The binder covers a patch where helix meets strand on a TfoX N-terminal domain-containing protein from Actinomycetota. The helical part offers charged side chains around a small alanine and a serine, and a short loop leads on to a strand whose backbone is open to hydrogen bonding. The binder is a nanobody, numbered sequentially along its chain rather than by an antibody scheme.

Target sequence: MGYDVDLADRLRAQLSRSGEPFIERAMFGGLGFMLGGHMAVAASGAGGLLLRCAPDDTEARTEASGVERFEMRGRPMNGWLHVSREVVADDEALARWVAVGTSYAAGLPPKTGEA

Starting nanobody: QVQLQESGGGLVQPGGSLRLSCAASGFTFSKSHMSWVRQAPGEGREWVSDINPSGSRIFYADSVKGRFTIARDNVKNTLYLLMDSLKSDDTAVYYCARLFREFRGNEITTEFHWGQGTQVTVSS

In silico complex, binder last:
């Protein structure tokens, strides 16, 4: 797998603190962390953090240093942010950006047959 | 069979100290992410602290930071929580938890094994 293993371990620790199970899946060249069938956050294959956010919030959130739209096949994606590895090297910054992704994903309807 | 057995709880006065232990068996302890979680009467579970397999990354909830110390002994397969400056709102059952990953096709489920818990009561 072509992802930052150390970041993945830190993401796993952060998500584990809720005490609820979650799913990991290879995606976007990295390792995605799934809530209710939706990716919340990922350890990017290029390094740094990939996360979901509300599509309407995307532009505002890219104003933060080291934060940009995620690009898939050269195409910027609304609702998907990449946070540089330099920013997420700080544990508090990682926690803040992880919370954005997990909060957004938790608000979506479940994809897998959960009641 | 996975076993997590907590011990060292008890009744203490405010400002007192306790050392909790969690004896682990049935899995490779030295490769497992471990945590302490507590539950006060009538409340949900509250994460307290966690430690990665090597012990190189340690984190605390804000409510216990500076007062509690997590440690692990990978030779004895034991997790510890050193609790100092105890307050009445630290009263809870304390659980040792093991995070484990289970491969299911192209997905990994991350789940927990829990111990039975040990009671800590801080009373004035």
């Amino acid at each position: 797998m072509g992802y930052d293993v150390d970041l993945a371990d830190r993401l796993r620790a952060q998500l584990s603190r809720s005490g609820e199970p979650f799913i990991e899946r290879a995606m976007f060249g990295g390792l995605g962390f799934m809530l209710g069938g939706h990716m919340a956050v990922a350890a990017s294959g290029a390094g740094g953090l990939l996360l979901r956010c509300a599509p309407d919030d995307t532009e505002a959130r890219t104003e933060a240093s080291g934060v940009e739209r995620f690009e898939m096949r050269g195409r910027p994606m609304n609702g998907w942010l990449h946070v540089s590895r330099e920013v997420v090297a700080d544990d508090e910054a990682l926690a803040r950006w992880v919370a954005v992704g997990t909060s957004y994903a938790a608000g979506l309807p479940p994809k897998t047959g959960e009641a | 069979q996975v076993q997590l057995q907590e011990s060292g709880g008890g009744l203490v006065q405010p400002g007192g100290s306790l050392r909790l232990s969690c004896a682990a068996s049935g899995f490779t302890f030295s490769k497992s992410h471990m945590s302490w979680v507590r539950q006060a009467p009538g409340e949900g579970r509250e994460w307290v602290s966690d430690i990665n397999p090597s012990g190189s990354r340690i984190f605390y909830a804000d409510s216990v930071k500076g007062r509690f110390t997590i440690a692990r002994d990978n030779v004895k397969n034991t997790l510890y929580l050193l609790m100092d400056s105890l307050k009445s709102d630290d009263t809870a059952v304390y659980y040792c938890a093991r995070l484990f990953r289970e491969f299911r096709g192209n997905e990994i489920t991350t789940e927990f094994h829990w111990g039975q818990g040990t009671q800590v009561t801080v009373s004035s």

Structures and outcomes here are computed, not measured, with the effect of each edit inferred from a prediction of the interface.

At the start, the nanobody's CDR1 and CDR2 loops face the helical surface, and its framework residue W47 rests against target R17. CDR3 reaches from the helix to the target strand at F22 to R25. Each candidate is compared with the parent sequence, the best design so far, and its edits are carried forward only if it ranks higher.

H33→M, in CDR1, is predicted to impair binding. The histidine lies against A13 on the target helix, whereas the methionine variant cannot be placed reliably. A flexible chain may fit this spot less well than a compact ring, but there are no dependable new contacts to confirm it.

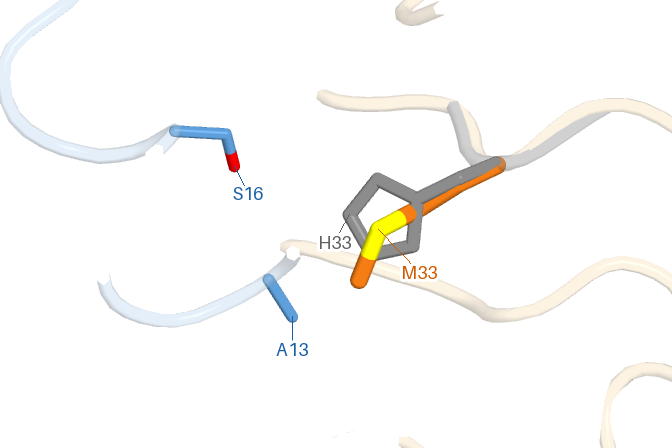
H33→M is overlaid on the parent's pose near target A13 and S16, with the old side chain gray, the new one orange and target residues blue. These views use one predicted model apiece and draw its polar contacts as dashes; the text counts only contacts that most of the models share.

With R101→M/I108→Y, both in CDR3, predicted affinity decreases sharply. Binder R101 forms a salt bridge with target E24 and lies against target R12 despite their like charges, while binder I108 touches E24 and hydrogen-bonds to it backbone to backbone. The candidate has no dependable pose. Methionine cannot form the salt bridge, a plausible cause, though this pair alone does not separate the edits.

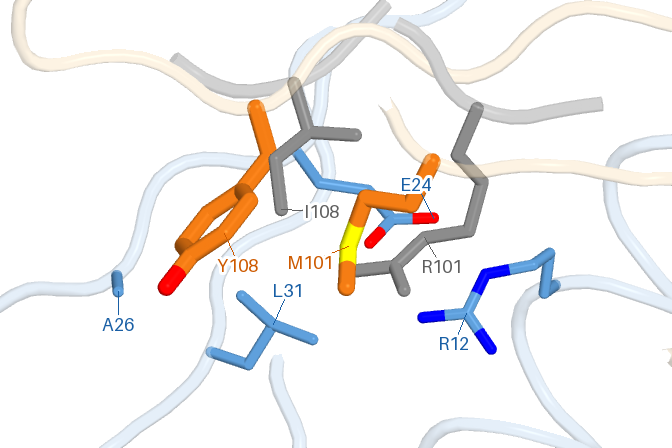
R101→M/I108→Y is shown with target R12, E24, A26 and L31.

The CDR3 pair N106→R/I108→V leaves predicted affinity about the same. Arginine, like asparagine, only grazes target E24, R25 and A26. Valine is a slightly smaller branched residue than isoleucine and preserves both the backbone bond and the packing with target E24.

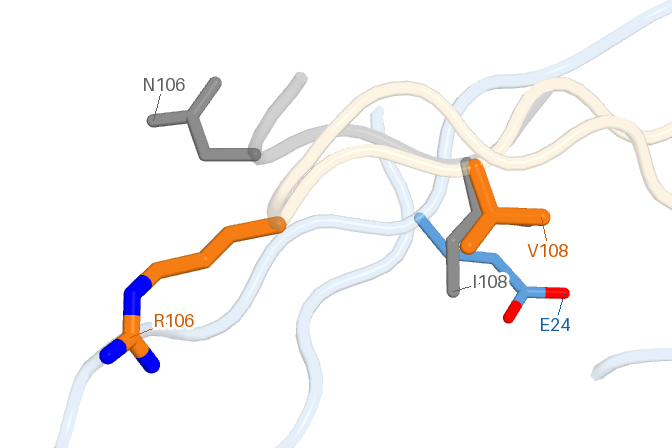
N106→R/I108→V is shown beside target E24.

For R101→K/N106→E, the predicted effect is strongly negative, and no reliable complex emerges. Lysine keeps the positive charge but lacks the flat guanidinium group that may let arginine both pair with target E24 and lie against target R12. The new glutamate could also repel E24, so either edit may contribute.

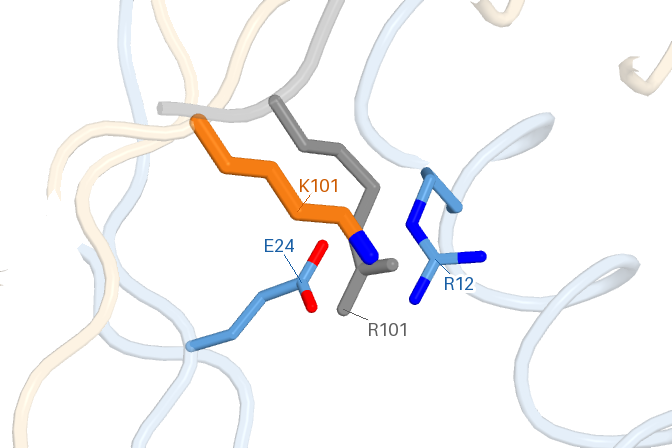
R101→K is shown with target R12 and E24.

D50→Q/F112→H, in CDR2 and CDR3 respectively, is predicted to improve binding. Binder position 50 trades a salt bridge with target R17 for hydrogen bonds to target S16, R17 and the backbone of A13, along with packing against A13 and R17. Binder H33 loses its contact with A13. Histidine at 112 meets target S16 and G19 as phenylalanine does, and its more polar ring may suit that end of the helix. Neither edit can be credited alone, and both enter the parent sequence.

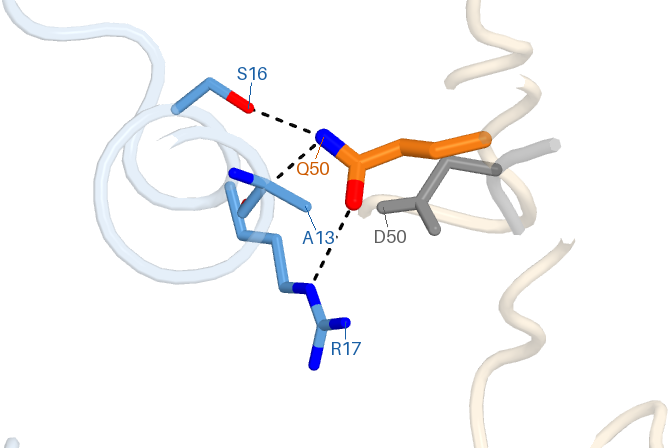
D50→Q is shown with target A13, S16 and R17.

R57→S/N106→P greatly decreases predicted affinity. In the parent sequence, R57 of CDR2 forms salt bridges with target D6 and D9, which a short, neutral serine cannot replace. Proline may also constrain the CDR3 backbone. The candidate's placement is too uncertain to distinguish these explanations.

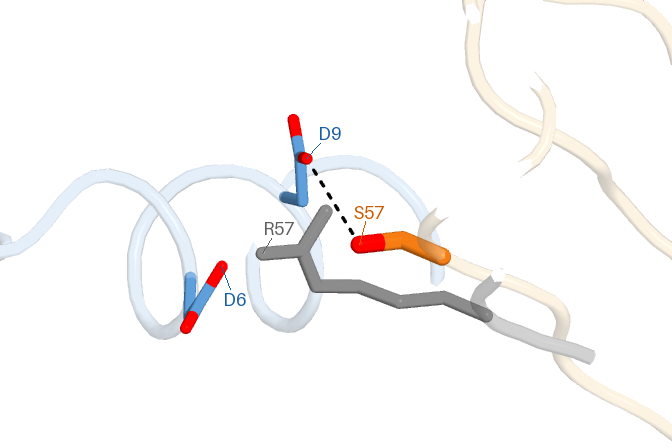
R57→S is shown with target D6 and D9.

The predicted effect of F59→V, in CDR2, is neutral. Valine still leans on target R17, so that contact apparently needs no aromatic ring. Binder T109 and T110 gain contacts with target I23 and R12 respectively, without a net benefit, and F59 stays.

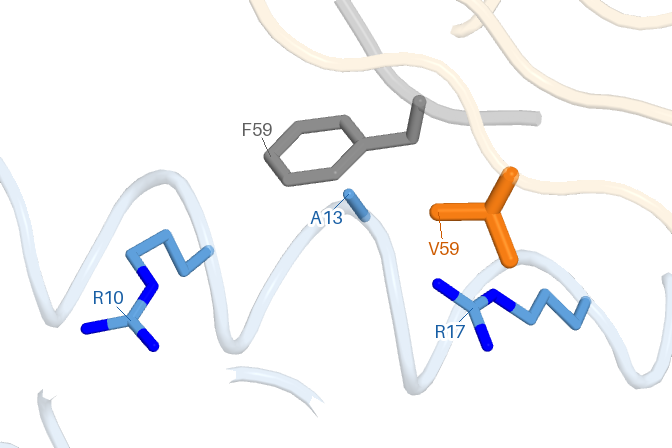
F59→V is shown with target R10, A13 and R17.

R101→E/N106→Q is predicted to impair binding severely, leaving no trustworthy pose. Glutamate puts a negative charge where the binder's arginine pairs with target E24. Since the glutamine is a conservative change at the fringe of the interface, the charge reversal is the likelier cause.

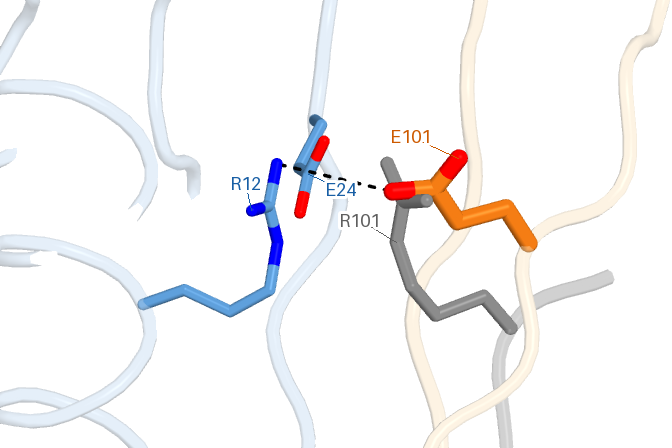
R101→E is shown with target R12 and E24.

With I108→Y alone, predicted affinity increases. Tyrosine keeps the backbone hydrogen bond to target E24 but gives up isoleucine's packing there. Elsewhere, binder H33 comes against target D9 and binder T110 against target R12. The tyrosine's own contacts do not explain the gain, which may reflect a small shift in how the binder sits. Y108 joins the parent sequence.

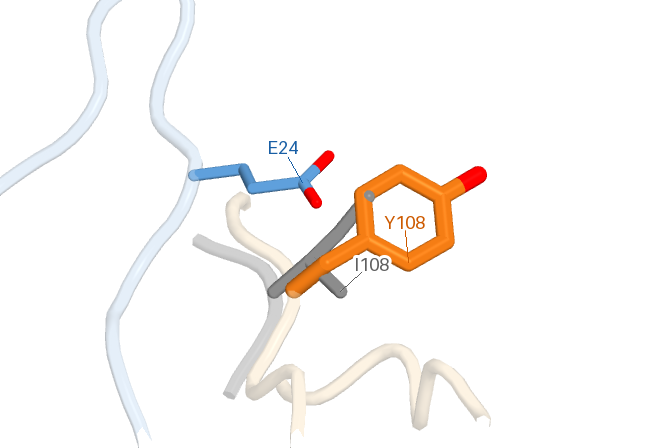
I108→Y is shown beside target E24.

R101→G has a strongly negative predicted effect. Glycine removes the side chain that bridges to target E24 and rests on target R12, and the binder can no longer be positioned with confidence. This single edit shows that losing the arginine is enough for a large decline.

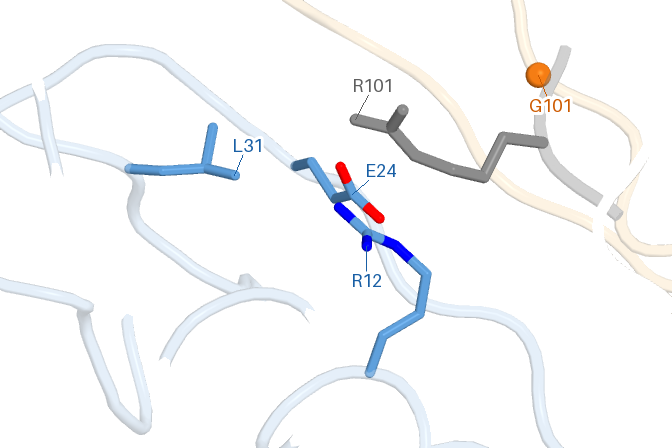
R101→G is shown with target R12, E24 and L31.

After R57→Q, predicted affinity decreases steeply. In this parent sequence, the arginine forms salt bridges with target D6 and D91 while lying against the like-charged target R10. Glutamine merely brushes D6 and R10, and binder H33, F59 and T110 lose contacts with target D9, D91 and R12 respectively. Attraction to the aspartates seems to outweigh any repulsion from R10.

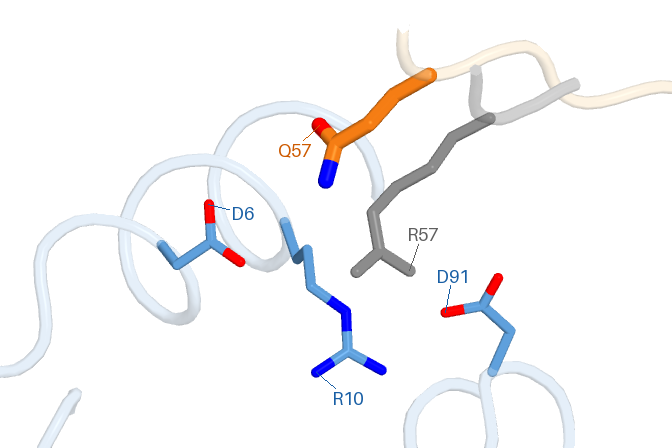
R57→Q is shown with target D6, R10 and D91.

Q50→D, a return to the starting residue, is predicted to improve binding. Glutamine's spread of contacts with target A13, S16 and R17 gives way to the salt bridge with R17, and binder H33 leaves target D9. A charged partner appears to suit R17 better than a neutral amide. This also suggests that H112 accounts for the earlier paired gain, although position 108 has changed in between. D50 is carried forward with Y108 and H112.

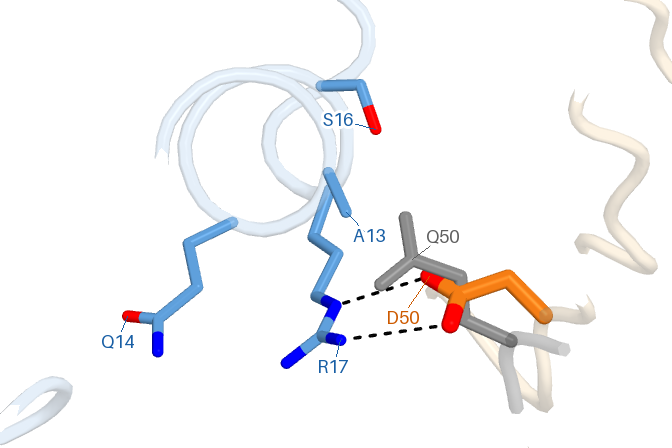
Q50→D is shown with target A13, Q14, S16 and R17.

R101→M on its own causes a large decrease in predicted affinity. Methionine offers a long chain that might rest on target R12 but no charge for target E24, and the complex becomes uncertain. Because Y108 alone is favorable, the methionine probably explains the earlier loss when the two come together.

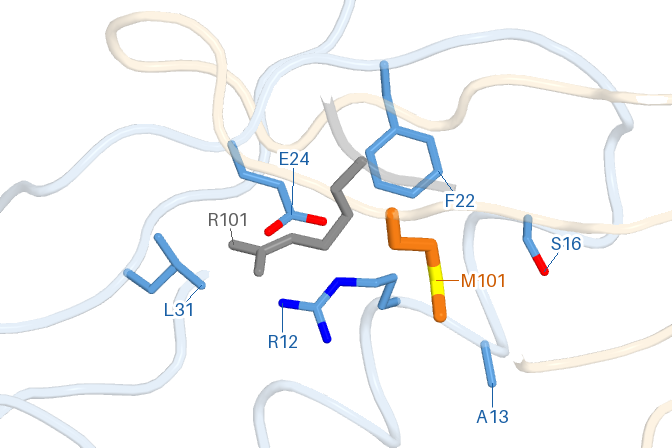
R101→M is overlaid on the parent's pose among target R12, S16, F22, E24 and L31.

For R101→E/H112→Q, the predicted effect is heavily negative. An acid again replaces the binder's partner for target E24, and the ring that touches target S16 is removed as well. The charge reversal could suffice, and without a reliable structure the glutamine's share is unknown.

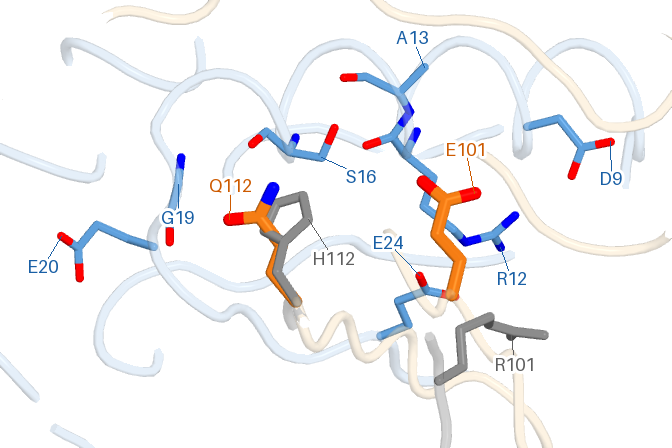
R101→E/H112→Q is overlaid on the parent's pose near target R12, S16, G19 and E24.

H33→T/D50→G is predicted to impair binding greatly. Threonine loses the contact with target A13 and only skims target R12, while glycine gives up the salt bridge to target R17 and finds no steady partner. Binder F59, T109 and T110 also lose contacts, and new ones from binder L99, Y108 and H112 do not compensate. Shrinking both side chains probably unsettles the fit against the helix.

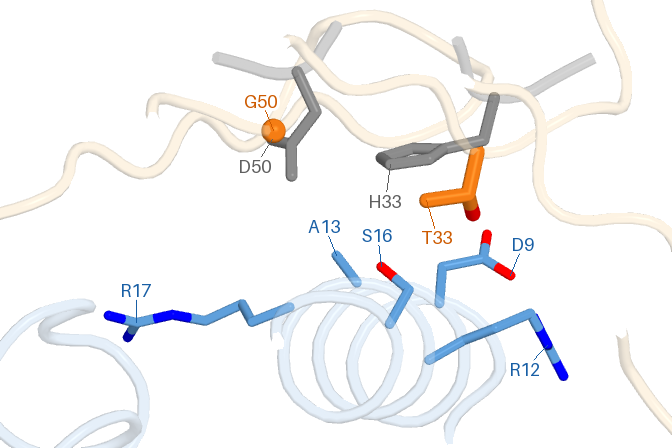
H33→T/D50→G is shown with target R12, A13, S16 and R17.

E107→Y, in CDR3, makes little difference to predicted affinity and is not kept. Tyrosine lies along target I23 and R25 as glutamate does, but the salt bridge to R25 disappears, as does the contact between binder T109 and I23. Either that bridge contributes little or the ring's broad surface makes up for it.

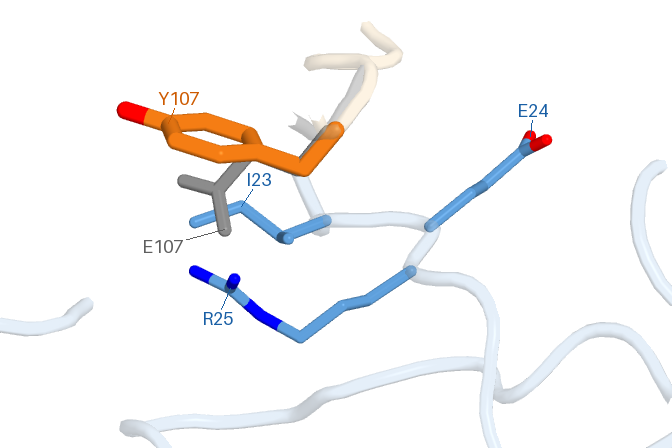
E107→Y is shown with target I23, E24 and R25.

With Y108→W/T109→E, predicted affinity is essentially unchanged. Tryptophan retains the backbone bond to target E24 and adds packing against E24 and target L31, while glutamate touches target I23 as threonine does. This stretch of CDR3 accepts the extra bulk and charge without net gain, so the parent sequence stands.

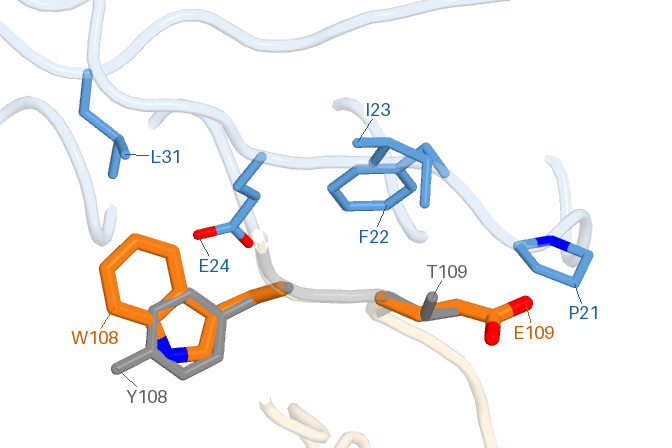
Y108→W/T109→E is shown with target I23, E24 and L31.

D50→R/Y108→E sharply decreases predicted affinity, and the binder's placement becomes unreliable. Arginine would confront target R17 where aspartate forms a salt bridge. Glutamate could still make the backbone bond to target E24 but would bring a like charge close to it. Either repulsion might account for the loss.

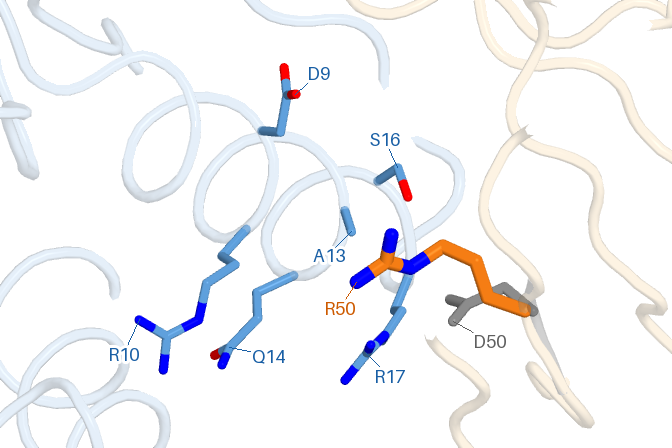
D50→R is overlaid on the parent's pose near target R10, A13, Q14 and R17.

The best design of the series differs from the start by I108→Y/F112→H. Its predicted binding is far better than the starting nanobody's, and its interface is modelled with confidence.

Final nanobody: QVQLQESGGGLVQPGGSLRLSCAASGFTFSKSHMSWVRQAPGEGREWVSDINPSGSRIFYADSVKGRFTIARDNVKNTLYLLMDSLKSDDTAVYYCARLFREFRGNEYTTEHHWGQGTQVTVSS

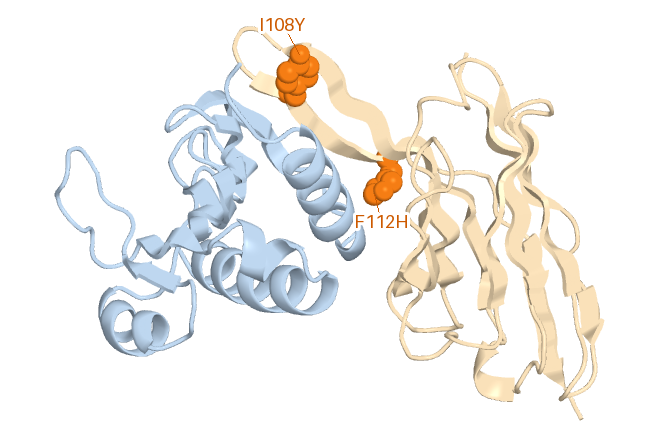
The whole final complex is shown with the target pale blue, the binder pale orange and the side chains from I108→Y/F112→H as orange spheres.

Against this target, the predictions favor a binder anchored by complementary charges: R101 for target E24, R57 for target D6 and nearby aspartates, and D50 for target R17, which binder W47 and F59 also touch. Along the helix they favor histidine at 33 against target A13 and, on less direct evidence, histidine at 112 against target S16.

On the strand, binder positions 108 and 110 pair their backbones with target E24 and F22. Tyrosine is preferred to isoleucine at 108, and tryptophan does about as well when accompanied by E109. Binder positions 59, 106, 107 and 109 allow some variation. The changes to avoid are replacing either anchoring arginine, putting methionine at 33, shrinking 33 and 50 together and, judging from paired edits, facing target R17 or E24 with a like charge.